The target is a DUF1843 domain-containing protein, a family named for a domain of unknown function; the sequence shown may be one domain of a longer chain.

Target sequence: MKNFANAEFSPEVIDLMTIALEAAVATLPEPVHSSHVNALAESILRTAGAGERDILNLQRIALMELQLATRN

The binder is a nanobody, a single antibody domain, numbered here sequentially along its chain rather than by an antibody scheme.

Starting nanobody sequence: EVKLVESGGGLVQPGGSLRLSCAASGSTLKMSEMGWYRQTPGKQRDLVADITIDGRTNYGDSVKGRFTISRDNTKNTVYLQMNSLKPEDTAVYYCYGTLAGVLGYWGQGTQVTVSS

Structure prediction before any mutation:
Amino acid sequence: MKNFANAEFSPEVIDLMTIALEAAVATLPEPVHSSHVNALAESILRTAGAGERDILNLQRIALMELQLATRN
Amino acid sequence: EVKLVESGGGLVQPGGSLRLSCAASGSTLKMSEMGWYRQTPGKQRDLVADITIDGRTNYGDSVKGRFTISRDNTKNTVYLQMNSLKPEDTAVYYCYGTLAGVLGYWGQGTQVTVSS
């Protein structure tokens, strides 16, 4: 059976995570690399898992973590 | 709100064909993976087929050679061509898709019934 990492979240929280992901990706310069999009989604999933529900916070934390991950 | 909407299910005779469609809406992002699972009452969902955004496919053993998965990335839509249908293919077929490789979504399911 396929288990998604977001399986335990309500549909409302999944929608918040999706909106945050879209907003974060929209700030990336073209061309957008799939590895960067994946990293943003993983950050949003982890941060929402810790209880965060504010779309702007999810977005901002994900972008900050991406920047830290890509400095090398 | 991301929604996956299946269509194309129905009743068909053994040996017949059906084509399922599943359109993803509510996101500006393209699905990284899309596919189909099926479920009969009292059983877990079984993989039917999936396809990545770059076109790599995977099939369940019981459907190889009879089913073909394809996608139209411009429409964020996945298709399942089901040929040589058997009574054992009777199930609810669920579309699924992922965003960014990690956020997963399920459709509501469409009934396929293969019976005389």

The site combined a flexible-looking start with a helical surface. Met1, Lys2, Phe4, Ala5 and Asn6 of the target lay in loops, while Ile14, Asp15, Met17, Thr18, Leu21, Glu22 and Val25 came from one helical stretch and Val37, Asn38, Ala41, Glu42 and Leu45 from another. It therefore offered greasy patches, a positive charge at Lys2 and negative charges at Asp15, Glu22 and Glu42.

In the starting model, the nanobody's CDR1 met the first helical stretch: Ser27 hydrogen-bonded to Glu22, and Leu29 sat against Leu21, Glu22 and Val25. CDR3 did much of the rest. Its Tyr96 lay against Lys2 and Phe4, Ala100 against Val37, Val102 against Ala41 and Leu103 against Asn6. The backbone of Gly104 hydrogen-bonded to Asn6, and Tyr105 contacted Ile14 and hydrogen-bonded to Thr18. Every structure and every change in binding described here was computed by a structure prediction model; none was measured at the bench.

One candidate carried two CDR3 substitutions, glutamine in place of Val102 and arginine in place of Gly104, and was predicted to weaken binding. In the parent sequence, Val102 touched the target's Ala41 and Gly104 used its backbone to hold Asn6. The model settled on no reliable placement for the new pair. A polar side chain facing Ala41 and a long charged one beside Asn6 may both have been poor fits, but the pair cannot be separated. The parent sequence was kept.

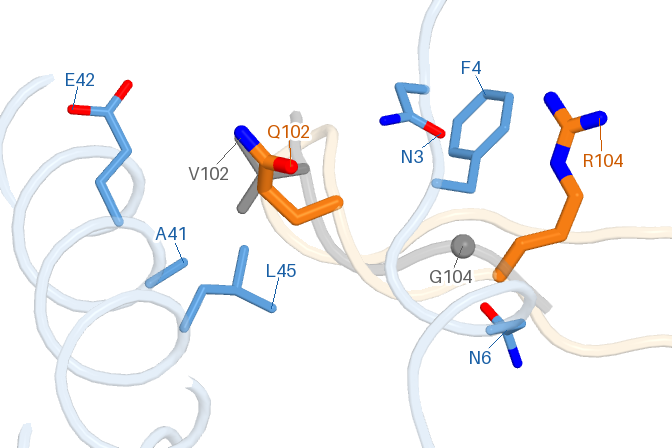
Glutamine in place of Val102 and arginine in place of Gly104, with the old side chains in gray, the new ones in orange and target residues including Asn6, Ala41 and Glu42 in blue. These views use one predicted model apiece and draw its polar contacts as dashes; the text goes by what most predictions agree on, which may be fewer bonds.

Alanine in place of Gly104, on its own, was also less likely to bind, by the model. This substitution adds only a methyl group where the glycine backbone had bonded to the target's Asn6. Alanine still has the backbone groups for such a bond, so crowding is a plausible reason, though no dependable pose was available to show it. The parent sequence stood.

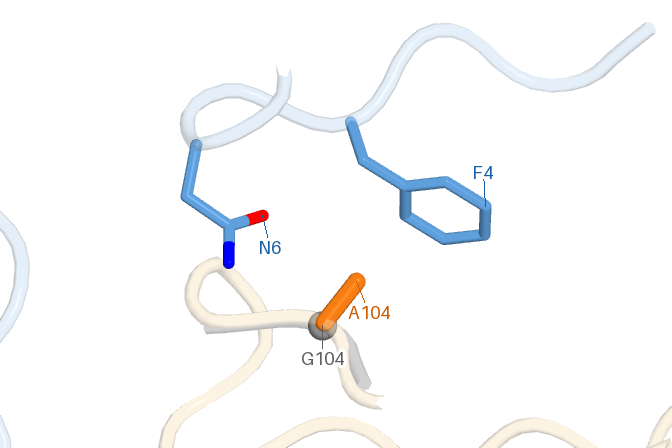
Alanine in place of Gly104, near Phe4 and Asn6 of the target.

The next candidate paired leucine in place of Gly26 in CDR1 with asparagine in place of Thr98 in CDR3, and was predicted to be damaging. Gly26 had made only slight contact with the target's Glu22, whereas Thr98 had rested against Phe4. Asparagine is more polar than threonine and may suit an aromatic neighbor less well. With both changes made together and the new pose uncertain, neither can be blamed alone, and the parent sequence was unchanged.

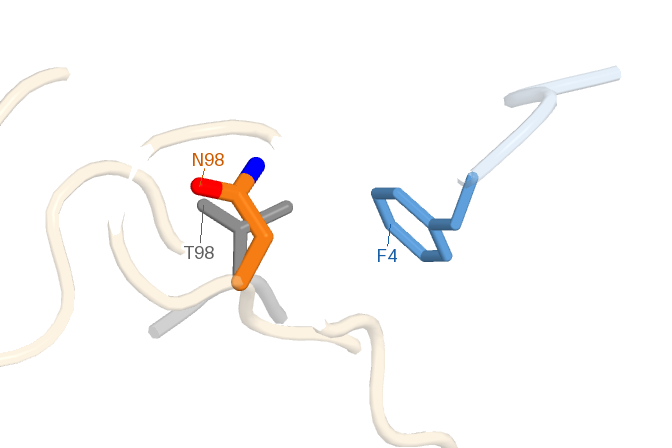
Asparagine in place of Thr98, facing Phe4 of the target.

Valine in place of Ser27 was expected to reduce affinity. The parent's serine hydrogen-bonded to the target's Glu22 from CDR1. Valine is similar in size but has no polar side-chain group to offer that acid, which probably explains the loss, although the variant's own contacts could not be modelled with confidence. Ser27 stayed in the parent sequence.

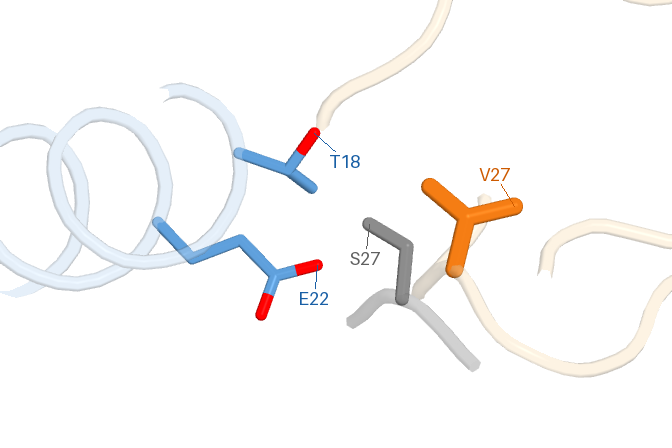
Valine in place of Ser27, near Thr18 and Glu22 of the target.

Aspartate in place of Tyr96 was predicted to strengthen binding, and this candidate became the parent sequence. Tyr96 had lain against Lys2 and Phe4 of the target; Asp96 kept contact with Phe4 and formed a salt bridge with Lys2. The pairing of opposite charges is the likely benefit. The model also brought Gln44 against Met1, added a contact from Val102 to Glu42 and gave Ala100 a backbone hydrogen bond to Asn38, while Thr98 lost its packing against Phe4.

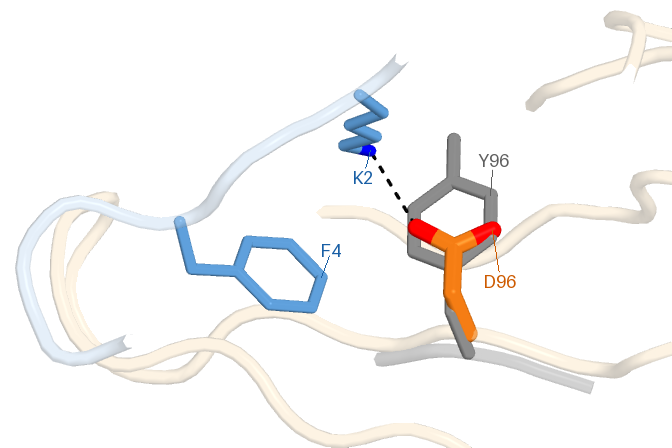
Aspartate in place of Tyr96, with Lys2 and Phe4 of the target.

Glutamate in place of Gly104 was predicted to be strongly damaging to this new parent. The glycine's backbone bond to the target's Asn6 was again at stake, and again the variant had no trustworthy pose. Glutamate is far bulkier than glycine as well as charged, so a lack of room is a reasonable inference. The parent sequence, with Asp96 and Gly104, was retained.

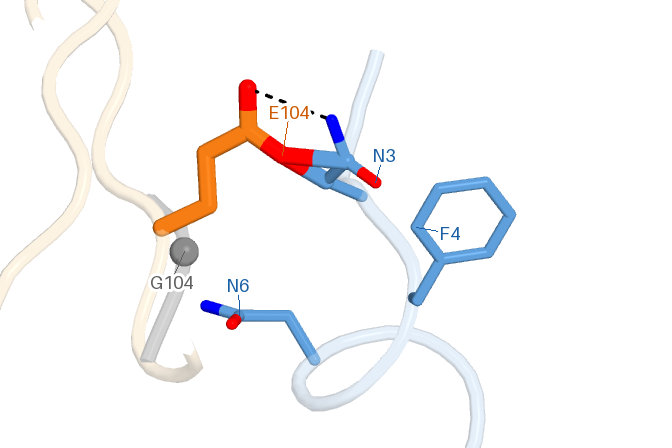
Glutamate in place of Gly104, near Asn3, Phe4 and Asn6 of the target.

Tyrosine in place of Leu103 was predicted to be harmful, though here the model did show a clear new interface. Leu103 had touched the target's Asn6 and Met17. Tyr103 gave up Asn6, kept Met17, and reached Leu21, Ala41 and Leu45, with a side-chain hydrogen bond to the backbone of Ala41. Meanwhile Asp96 lost its contact with Phe4 and Val102 its contact with Leu45. Those losses may have outweighed the gains, but the contacts do not settle it. Leu103 remained in the parent sequence.

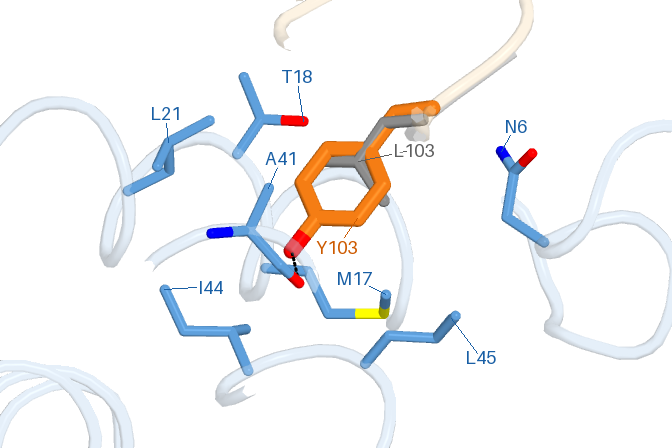
Tyrosine in place of Leu103, with Asn6, Met17, Leu21, Ala41 and Leu45 of the target among the residues drawn.

Phenylalanine in place of Gly97, combined with histidine in place of Ala100, made the candidate much less likely to bind, by the model. Gly97 had only brushed the target's Phe4, but Ala100 had packed against Val37 and hydrogen-bonded through its backbone to Asn38. Both newcomers are much larger than the residues they replaced, so crowding may be the cause. No confident placement emerged, the two effects remain entangled, and the parent sequence was kept.

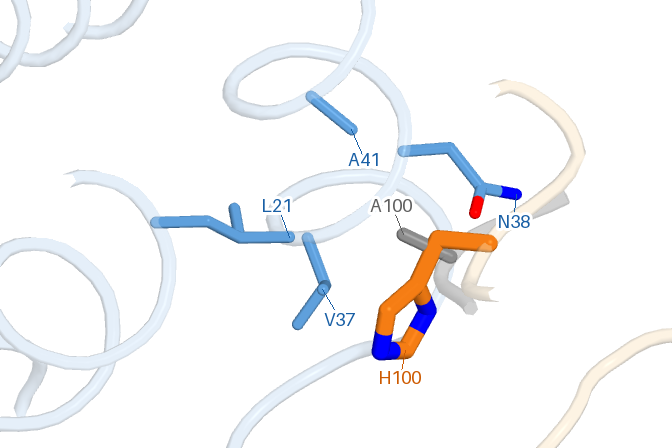
Histidine in place of Ala100, near Leu21, Val37, Asn38 and Ala41 of the target.

Methionine in place of Gly104 was predicted to weaken binding greatly. Methionine is uncharged and flexible, so charge cannot be the whole problem at this position; side-chain size beside the target's Asn6 is the simpler inference. The model gave no firm view of the new contacts. Gly104 continued in the parent sequence.

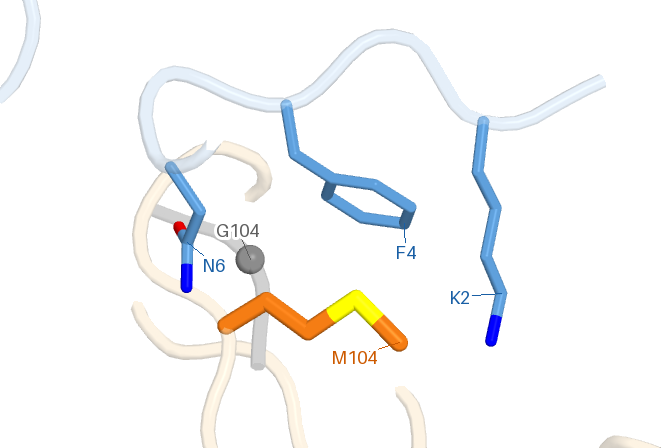
Methionine in place of Gly104, near Lys2, Phe4 and Asn6 of the target.

Arginine in place of Leu29 in CDR1, together with glycine in place of Ala100 in CDR3, was expected to reduce affinity severely. Leu29 had nestled among the target's Leu21, Glu22 and Val25, and Arg29 retained only Val25. Gly100 lost the contact with Val37 but kept its backbone hydrogen bond to Asn38, and Thr98 regained contact with Phe4. Replacing a greasy side chain with a charged one beside Leu21 and Val25 is a likely fault, though the pair does not prove it. The parent sequence did not change.

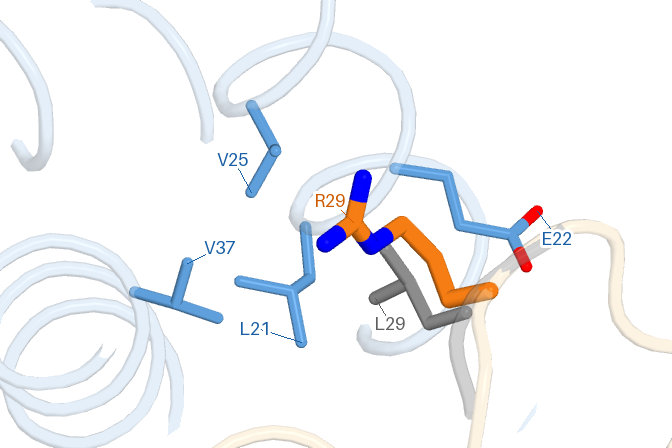
Arginine in place of Leu29, near Leu21, Glu22 and Val25 of the target.

Phenylalanine in place of Tyr105 was predicted to be advantageous, and it was carried into the parent sequence. The substitution removes a single hydroxyl. With it went the hydrogen bond to the target's Thr18, while the aromatic ring still packed against Ile14; Leu103 also lost its contact with Met17. The hydroxyl may have cost more to bury than its bond returned, but the contact changes alone do not account for the gain.

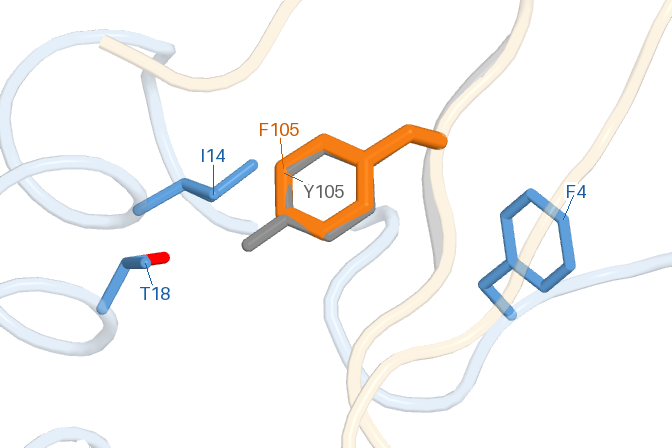
Phenylalanine in place of Tyr105, near Phe4, Ile14 and Thr18 of the target.

Tyrosine in place of Val102 with valine in place of Phe105 gave a candidate predicted to be highly damaging. Val102 had sat against the target's Ala41 and Glu42, and Phe105 against Ile14. One substitution added bulk and the other removed an aromatic ring, so either could have upset the fit. The variant lacked a reliable pose, and both original residues stayed in the parent sequence.

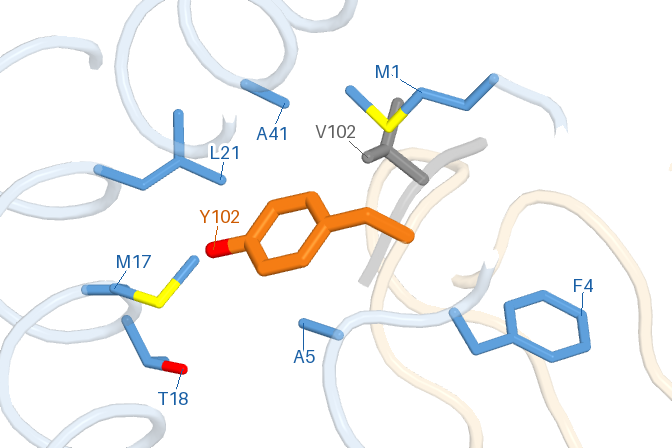
Tyrosine in place of Val102, with Met17, Leu21 and Ala41 of the target among the residues drawn.

Asparagine in place of Ser27, joined by valine in place of Gly104, was far less likely to bind, by the model. Asn27 only grazed the target's Glu22, without the serine's hydrogen bond. Val104 made slight contact with Lys2, Asn3, Phe4 and Asn6, but the backbone bond to Asn6 was gone. Gln44 also lost its packing and hydrogen bond at Met1, and Asp96 its contact with Phe4. Bulk at position 104 may have shifted the loop, though the shared result cannot be assigned. The parent sequence held.

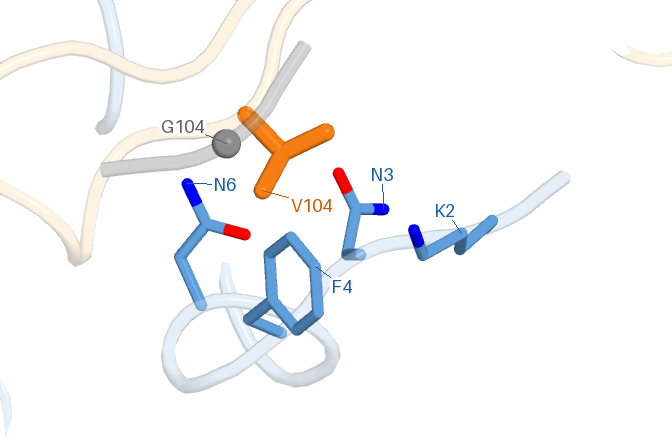
Valine in place of Gly104, near Lys2, Asn3, Phe4 and Asn6 of the target.

Tyrosine in place of Thr98 and asparagine in place of Phe105 were together predicted to be very harmful. Thr98 had made only light contact with the target's Phe4, whereas Phe105 had packed against Ile14. Asparagine offers a polar group where an aromatic ring had met a greasy side chain, a plausible weakness. The model found no convincing pose, and the effects of the two changes cannot be divided. Neither was adopted.

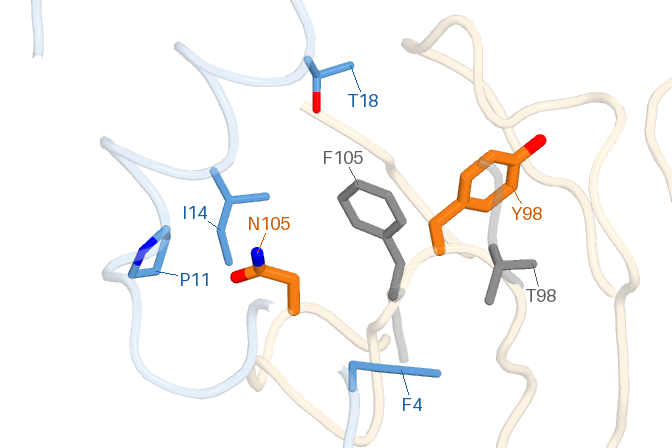
Tyrosine in place of Thr98 and asparagine in place of Phe105, laid onto the earlier design's pose, near Phe4, Pro11, Ile14 and Thr18 of the target.

Isoleucine in place of Thr98, along with glycine in place of Ala100, was predicted to be helpful, and both entered the parent sequence. Ile98 touched the target's Lys2 and Phe4 only lightly. Gly100 lost Val37 but preserved its backbone hydrogen bond to Asn38. Elsewhere, Tyr37 gained a hydrogen bond to Lys2 and Leu103 recovered Met17. A greasier residue near Phe4 may have helped, but the gain belongs to the pair as tested.

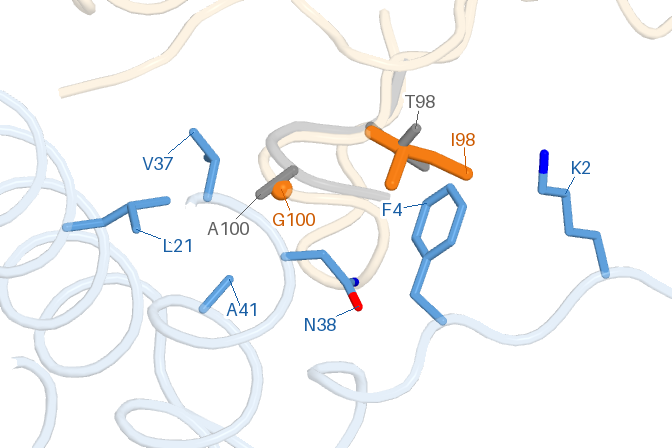
Glycine in place of Ala100 and isoleucine in place of Thr98, with Lys2, Phe4, Val37 and Asn38 of the target among the residues drawn.

Tyrosine in place of Leu103, now tested in the updated parent, was predicted to be tolerated, with essentially no change in binding. As before, it exchanged Asn6 for contacts with the target's Leu21, Ala41 and Leu45, kept Met17, and hydrogen-bonded to Ala41's backbone. Ile98 gained packing against Phe4 while Asp96 lost it. Gains and losses may roughly have balanced in this background. With no predicted advantage, the parent sequence kept Leu103.

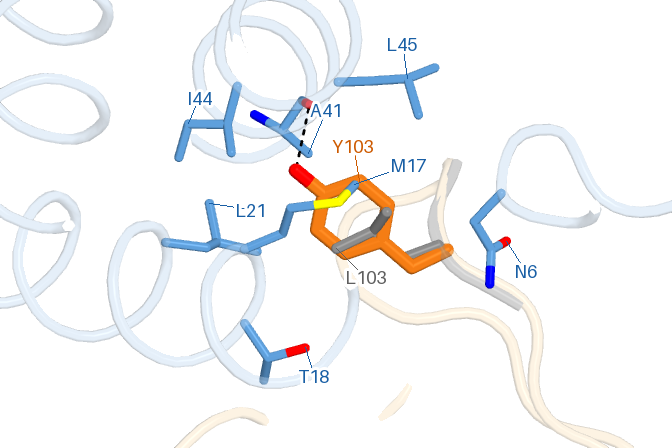
Tyrosine in place of Leu103 in the updated parent, near Asn6, Met17, Leu21, Ala41 and Leu45 of the target.

Isoleucine in place of Phe105 was predicted to be severely damaging. Phe105 had packed against the target's Ile14; Ile105 merely skimmed Phe4 and Thr18. Leu103 lost Asn6 as well. New contacts from Glu1 to Asp15, Thr28 to Glu22 and Leu99 to Thr18 did not rescue the prediction. Isoleucine is greasy but not aromatic, so the flat ring itself probably matters here. Phe105 was retained.

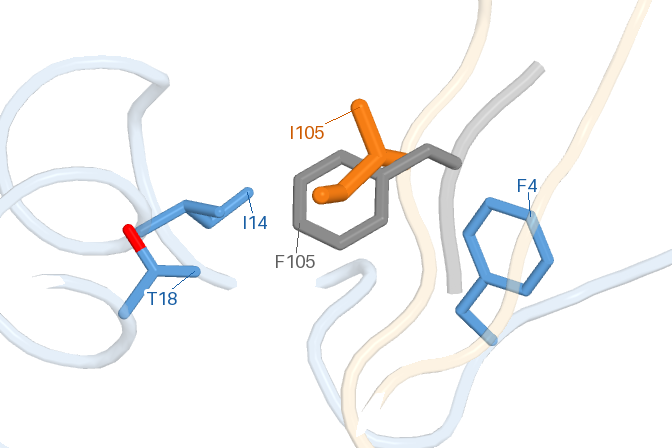
Isoleucine in place of Phe105, near Phe4, Ile14 and Thr18 of the target.

The best design of the run was therefore the parent sequence carrying Asp96, Ile98, Gly100 and Phe105. It was predicted to bind far better than the starting nanobody, and its modelled interface was confident.

Best nanobody sequence: EVKLVESGGGLVQPGGSLRLSCAASGSTLKMSEMGWYRQTPGKQRDLVADITIDGRTNYGDSVKGRFTISRDNTKNTVYLQMNSLKPEDTAVYYCDGILGGVLGFWGQGTQVTVSS

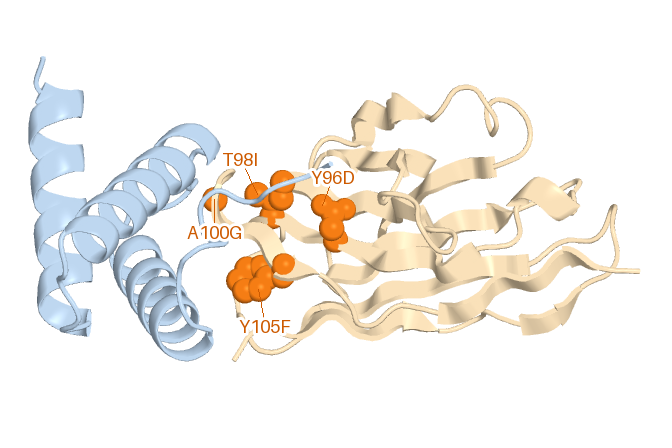
The whole complex, with the target in pale blue, the nanobody in pale orange and the side chains that differ from the start as orange spheres.

For this target, the predictions favor a binder that matches each patch with a distinct kind of side chain. Near Lys2 and Phe4, an acid at position 96 was preferred to tyrosine, with a salt bridge to Lys2 as the likely reason. Beside it, isoleucine at 98 belonged to a favorable pair, whereas asparagine and tyrosine there appeared only in unfavorable pairs; a greasy residue of moderate size is a reasonable but unproven choice.

Against Ile14, position 105 favored an aromatic ring without a hydroxyl. Isoleucine failed there in the model on its own, and valine and asparagine fared badly in combinations. At position 104, beside Asn6, glycine was the clearest requirement: alanine, glutamate and methionine each weakened predicted binding alone, and arginine and valine did so in pairs. Even a small side chain is best avoided.

Position 100 accepted glycine in a favorable pair and kept its backbone bond to Asn38, while histidine appeared only in a damaging one, so small residues look safest. Leucine at 103 suited Asn6 and Met17; tyrosine there was harmful in one background and neutral in another. Valine at 102 is worth keeping against Ala41 and Glu42, though its replacements were never tested alone.

In CDR1, serine at 27 was favored for its hydrogen bond to Glu22: valine alone was worse, and asparagine came only with another change. Leucine at 29 suits Leu21 and Val25, and a charged residue there looks risky, with the caution that arginine was tested only as part of a pair.